Q: The target is the ribonuclease P protein component from Flavobacteriales: MDQSFPKDLRLTHKRDIDTLFSKGERIKSHPFIILFYKTEIPMSVPFKLLISVPKRNFKKAVDRNYLKRCIREIVRKNKESLSSENKEITRNIAILYSFNTKLPFNELEVGLLKAFKKIHQ

The starting nanobody, numbered sequentially along its chain: QVQLQESGGGLVQAGGSLRLSCAASGNTRIIYAEGWYRQAPGKERELVASIALDDGTNYADSVKGRFTISRDNAKNTVYLQMNSLKPEDTAVYYCAAISFREAFFGDGDDNDYNYWGQGTQVTVSS

Computed backbone of the complex, before any changes:
């Protein structure tokens, strides 16, 4: 995880990740697939986040790191869009870049913000 | 646990068509992508076609224009429509799937397929 991204917002526990993959709700918002799961016990943070740009789609680390940095920046700028207004609702969230071509920052932002709105519906 | 079961294999004349089906059961929510592999006697297993959750598809060059992969989410079933079959298409065809865990953490090669069917024989006679 990029050091500019807060440590307390990182999703790292294996059991929580496994629950997210098996029970999470899914959103398709090109170029992303997003999984999210409301935690059974509210957390002290509004959400925890896991981000992946698969090696399957991008062989060069520089490309994967670029996309991860873009995604983290968009999340940082839009934390309120990911957070529920009800503090008792906290979520684990995973963002997968599912496309095989780098898109410009503005297209990444449109795709993520569209997905963020759907999480609350 | 995910179980994959192929059907639709058989004997067909060259130029004919077959449709393979791969029914998934168990915890199918964990499936990110599915694909068809084939293995002829004495040859390495090869990817024929794949379809991901976002409906992105890939095909081996040898089958492009002849084979079509599709998915019916209501039935948890993936299909391979095989047209214009040739004797060299003769093989055991396997359905395989990649879980979300492998999509997030895998190395991006054939080893990422962590669920496999038992295979169905396709034989194309001249």
């Amino acid at each position: 995880m990029d050091q500019s991204f807060p440590k307390d917002l990182r999703l790292t526990h294996k059991r929580d990740i496994d629950t997210l993959f098996s029970k999470g709700e899914r959103i398709k918002s090109h170029p992303f697939i997003i999984l999210f799961y409301k935690t059974e016990i509210p957390m002290s943070v509004p959400f925890k986040l896991l981000i992946s740009v698969p090696k399957r789609n991008f062989k060069k680390a520089v490309d994967r790191n670029y996309l991860k940095r873009c995604i983290r920046e968009i999340v940082r700028k839009n934390k309120e869009s990911l957070s529920s207004e009800n503090k008792e609702i906290t979520r684990n969230i995973a963002i997968l870049y599912s496309f095989n071509t780098k898109l410009p920052f503005n297209e990444l932002e449109v795709g993520l913000l569209k997905a963020f709105k759907k999480i609350h519906q | 646990q995910v179980q994959l079961q192929e059907s639709g294999g058989g004997l067909v004349q060259a130029g004919g068509s077959l449709r393979l089906s791969c029914a998934a059961s168990g915890n199918t929510r964990i499936i990110y992508a599915e694909g068809w592999y084939r293995q002829a006697p004495g040859k390495e297993r090869e990817l024929v076609a794949s379809i991901a959750l976002d409906d992105g598809t890939n095909y081996a060059d040898s089958v492009k224009g002849r084979f079509t992969i599709s998915r019916d989410n209501a039935k948890n079933t993936v299909y391979l429509q095989m047209n214009s079959l040739k004797p060299e298409d003769t093989a055991v065809y396997y359905c395989a799937a990649i879980s979300f865990r492998e999509a997030f953490f895998g190395d991006g090669d054939d080893n990422d397929y962590n669920y496999w069917g038992q295979g169905t024989q396709v034989t194309v006679s001249s």

A: Every structure and binding outcome here comes from computation, and none from measurement.

Q: What does the first step, F105D/G108K in the binder's CDR3, do? F105 rests against target I17, F21 and L50, while G108 grazes target R56 and K59.

A: The modelled interface deteriorates. D105 holds no lasting contact, and K108 only brushes target K55 and R56. Putting a charge on a hydrophobic patch probably costs most, though the swaps are not separated.

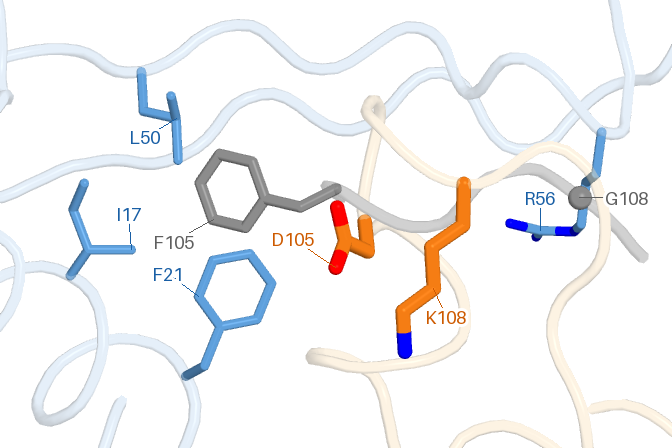
F105D/G108K near target I17, F21, L50 and R56, with old side chains gray, new ones orange and target residues blue. The close-ups each come from a single predicted structure, whose polar contacts are dashed; the text goes by what most predictions agree on, which may be fewer bonds.

Q: Binder F100, in CDR3, lies against target F21, R26 and L35. How does F100L fare?

A: It ranks about the same, so the start remains the current lead. Leucine keeps target F21 and R26 but loses L35, suggesting that a smaller hydrophobic group is tolerated.

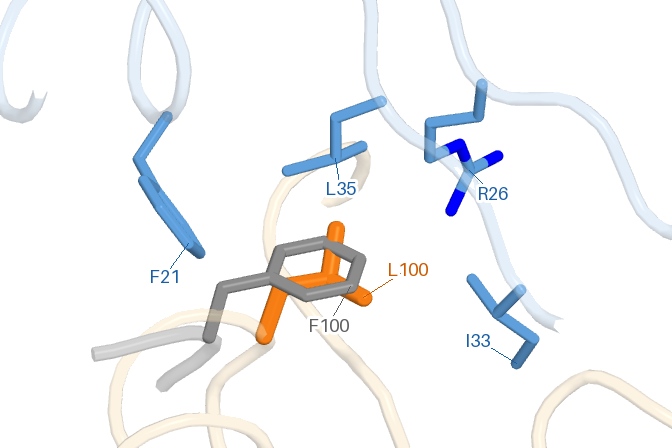
F100L beside target F21, R26, I33 and L35.

Q: And A103K, where the binder's CDR3 backbone hydrogen-bonds to target R56?

A: Predicted binding is essentially unchanged, and alanine stays. The hydrogen bond disappears while lysine leans on target P54, perhaps an even trade.

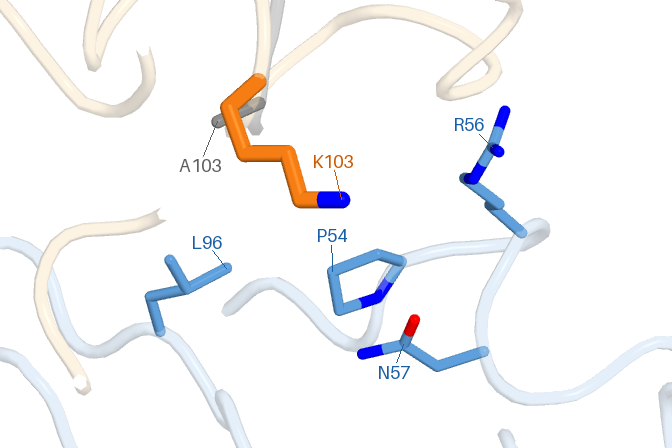
A103K with target P54, R56, N57 and L96.

Q: Next is R101V/F104S in CDR3. Binder R101 forms a salt bridge with target D18 and touches F21, close to positively charged K14. Binder F104 nestles among target F21, L50, S52, A94, I95 and L96, its backbone hydrogen-bonded to S52.

A: This ranks far worse, and no reliable binding arrangement emerges. Losing both a salt bridge and a well-enclosed ring is a plausible cause, but this step cannot divide the blame.

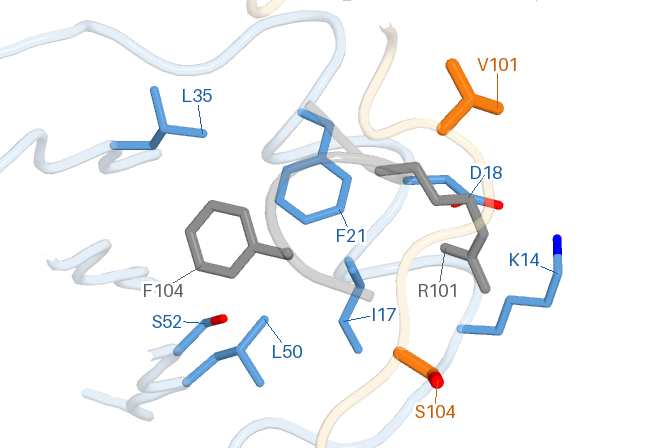
R101V/F104S laid onto the earlier design's pose, with target K14, I17, D18, F21, L35, L50 and S52.

Q: What about N27S/D112E? Binder N27, in CDR1, skims target S22, and D112, in CDR3, pairs with target R56.

A: The modelled interface holds level, and neither swap is kept. Neither new residue makes a steady contact, so that salt bridge appears dispensable.

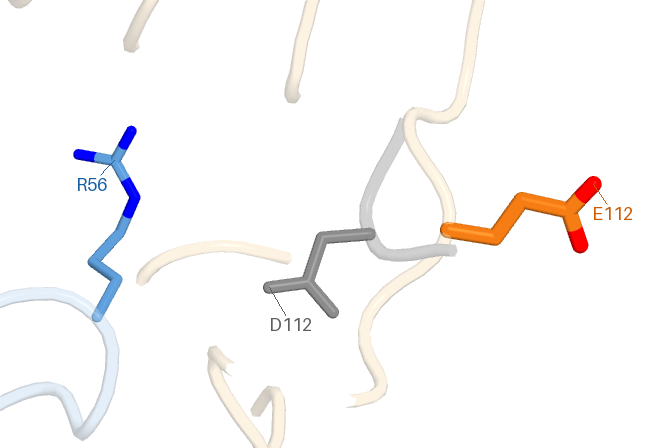
D112E beside target R56.

Q: In the binder, CDR1's Y32 touches target I33 and L96, and CDR2's D54 hydrogen-bonds to target S98. What follows from Y32F/D54H?

A: The pair is predicted to impair binding. F32 retains tyrosine's contacts, and H54 keeps the S98 bond while reaching target K28. However, binder L53 loses its backbone hydrogen bond to K28. That loss, or removing an acid near this lysine, may explain the decline, though the missing tyrosine hydroxyl could also matter.

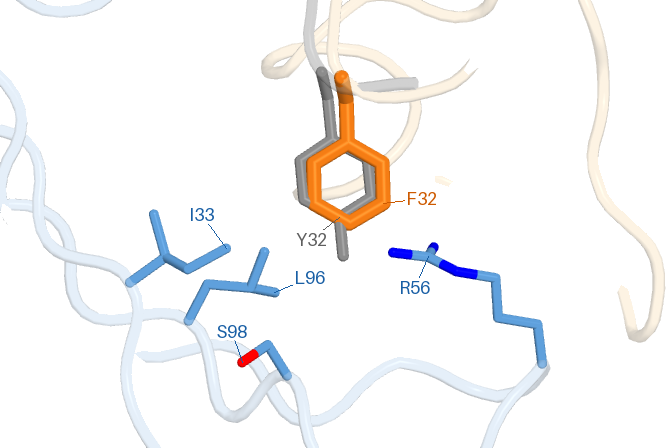
Y32F with target I33, R56, L96 and S98.

Q: F104Y adds a hydroxyl to the binder ring seated between target F21, L50 and L96. What happens?

A: The design ranks worse. Tyrosine hydrogen-bonds to the backbone of target Y97 and lies along S52, P54 and L96, abandoning F21, L50, A94 and I95. The hydroxyl seems to draw the ring out of its hydrophobic pocket, so the start is still the current lead.

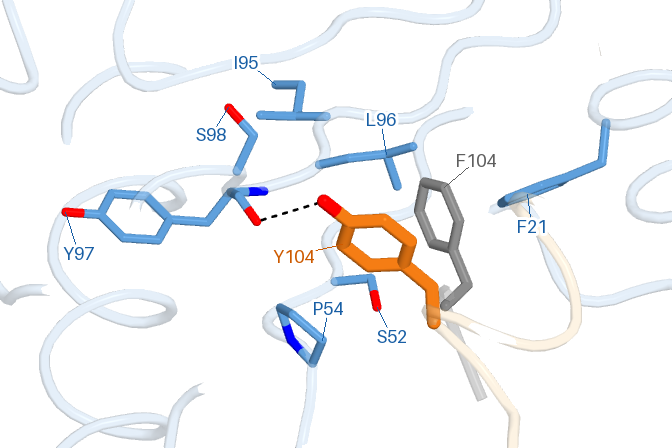
F104Y among target F21, S52, P54, I95, L96, Y97 and S98.

Q: How about I30T/L53F? Binder I30, in CDR1, touches target S22. L53, in CDR2, meets target I33 and hydrogen-bonds through its backbone to K28.

A: The modelled interface improves, making this the current lead. F53 spreads across target R26, I27, K28 and I33, although the backbone bond goes, and binder D55 gains a salt bridge to K28. T30 makes only glancing contacts. The broad ring covering the target's strands is the likelier contributor, but neither swap is isolated.

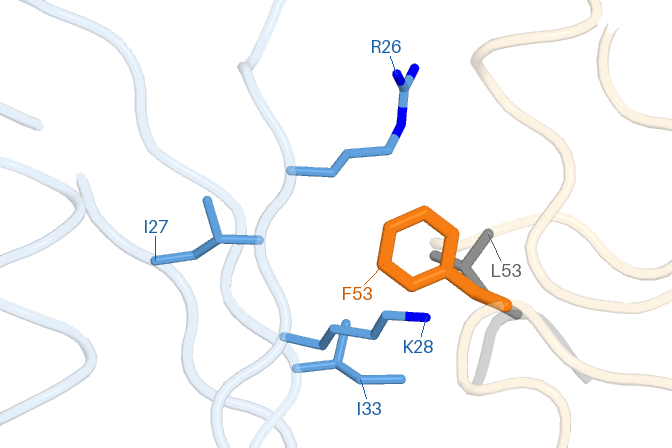
L53F against target R26, I27, K28 and I33.

Q: On that design comes R29K/Y32N in CDR1. Binder R29 hydrogen-bonds to the backbone of target S22, K23 and G24, and through its own backbone to R26. Y32 sits on target I33 and L96.

A: Predicted binding is impaired. K29 keeps only the R26 bond, and N32 scarcely reaches the target. Lysine preserves the charge but lacks arginine's branched array of hydrogen-bond donors, while asparagine lacks the ring's surface. Either could be responsible.

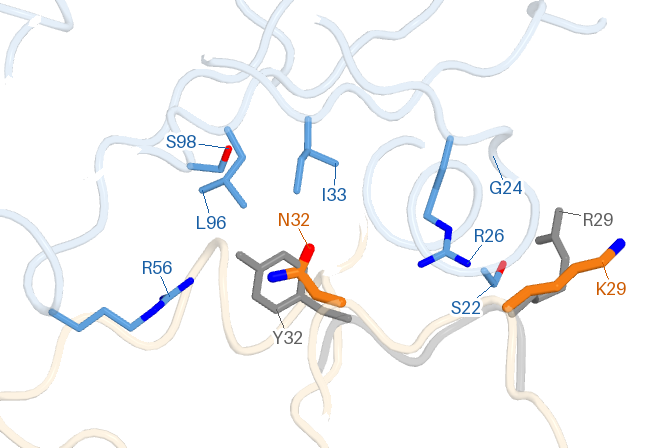
R29K/Y32N with target S22, G24, R26, I33, R56, L96 and S98.

Q: In the current lead, binder F104 fills its pocket and also touches target L35. What does F104L do?

A: It ranks far worse, with no dependable placement on the target. Since this swap comes alone, hydrophobicity by itself appears insufficient: the pocket probably needs the size and flat shape of phenylalanine.

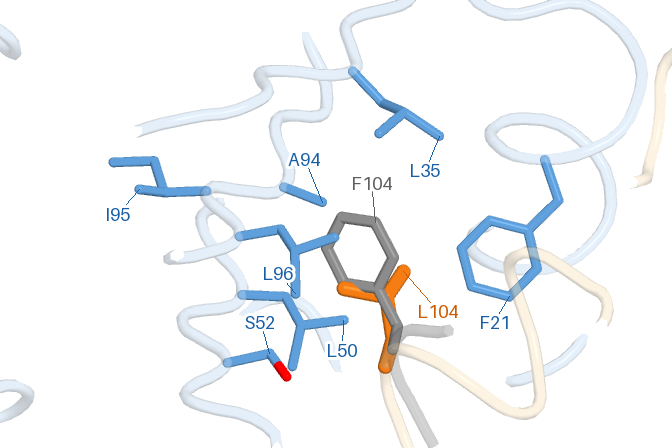
F104L with target F21, L35, L50, S52, A94, I95 and L96.

Q: And Y32Q/F104I, replacing that same binder ring along with the tyrosine on target I33 and L96?

A: The modelled interface deteriorates sharply. I104 reaches only target F21 and S52, and Q32 hardly meets I33 and L96. An underfilled pocket would fit the leucine result, though glutamine may add to the loss.

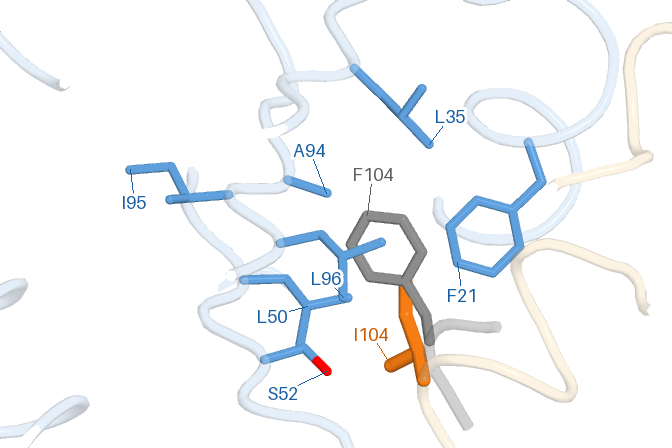
F104I with target F21, L35, L50, S52, A94, I95 and L96.

Q: Binder F100 still contacts target F21, R26 and L35. What is the outcome of F100W?

A: It is predicted to improve binding and joins T30 and F53 in the current lead. Tryptophan keeps those partners and adds target I33, which binder Y32 relinquishes. Binder T30 settles on target S22, and the backbone of binder E102 hydrogen-bonds to target R56. This site accepts leucine but seems to reward the wider coverage of a larger ring.

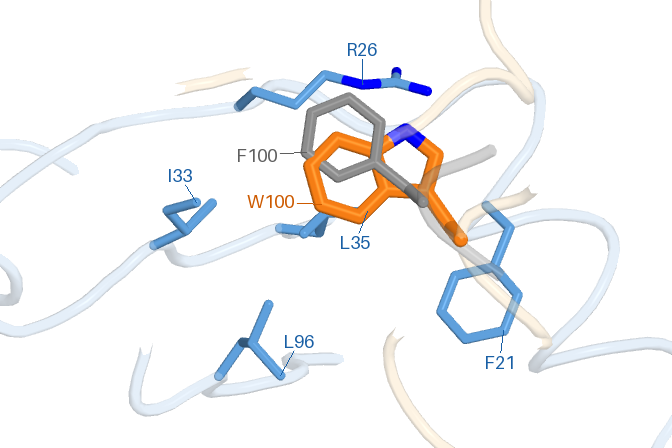
F100W against target F21, R26, I33, L35 and L96.

Q: With binder T30 now on target S22, what does T30N change?

A: The design ranks worse, so threonine stays. Asparagine has no persistent contact, and the bond from binder E102 to target R56 vanishes. Threonine, branched near the backbone like the original isoleucine, may fit better or help shape the loop.

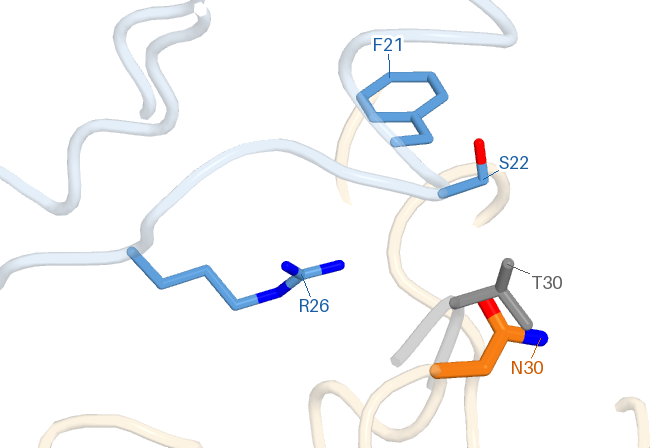
T30N near target F21, S22 and R26.

Q: Binder N111, in CDR3, has no regular partner on the target. How does N111E fare?

A: The ranking barely moves, and the swap is not retained. Glutamate finds no partner either. Binder D112 loses its salt bridge to target R56, again at no evident cost.

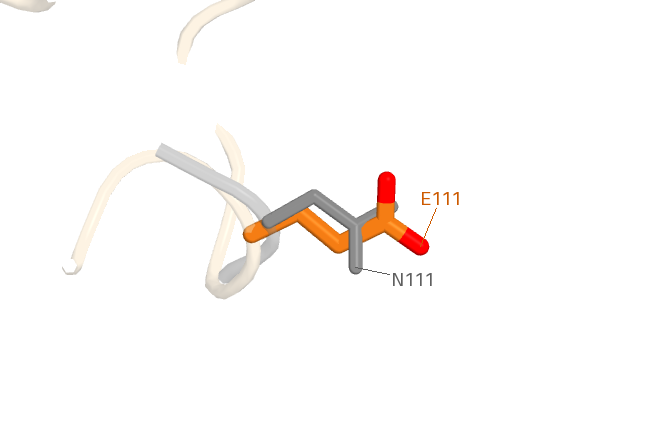
N111E, with no target residue close enough to be drawn.

Q: What about W100F/R101E? Binder W100 covers target F21, R26, I33 and L35, while R101 pairs with target D18 and touches F21.

A: The modelled interface deteriorates. F100 keeps those contacts and adds target L96. E101 still touches F21 but now brings a negative charge close to D18, and the backbone bonds from binder E102 and A103 to target R56 disappear. Repulsion probably contributes, but the step also undoes the favorable tryptophan swap, so the charge reversal's share is uncertain.

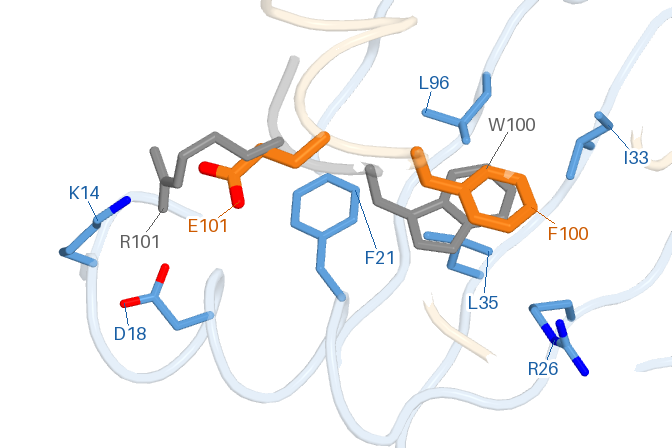
W100F/R101E with target K14, D18, F21, R26, I33, L35 and L96.

Q: Which design is best overall?

A: The one carrying I30T/L53F/F100W ranks far better than the start, with moderate confidence in its predicted interface. Its sequence is: QVQLQESGGGLVQAGGSLRLSCAASGNTRTIYAEGWYRQAPGKERELVASIAFDDGTNYADSVKGRFTISRDNAKNTVYLQMNSLKPEDTAVYYCAAISWREAFFGDGDDNDYNYWGQGTQVTVSS

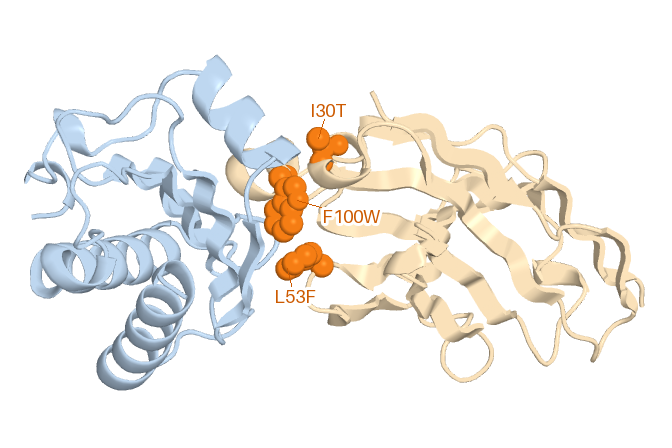
The whole final complex, with the target pale blue, the binder pale orange and side chains that differ from the start as orange spheres.

Q: What does this target want from a binder?

A: The predictions favor aromatic side chains on the hydrophobic surface around target F21, I33, L35, L50 and L96. The clearest preferences are phenylalanine at binder position 104, where even leucine or tyrosine ranks worse, and tryptophan at 100. Binder F53 over target R26, K28 and I33, and F105 against target I17, F21 and L50, also look useful, though that evidence comes from paired swaps.

Around this core, the predictions favor threonine over asparagine at binder position 30. More tentatively, they support keeping binder R29 for the target backbone at S22 to G24, Y32 on target L96, D54 for target S98, and R101 opposite target D18. Swaps at binder positions 27, 103, 111 and 112 make little difference. What they argue against is shrinking the ring at 104 or adding a hydroxyl to it, putting charge on the hydrophobic patch, and facing target D18 with another acid.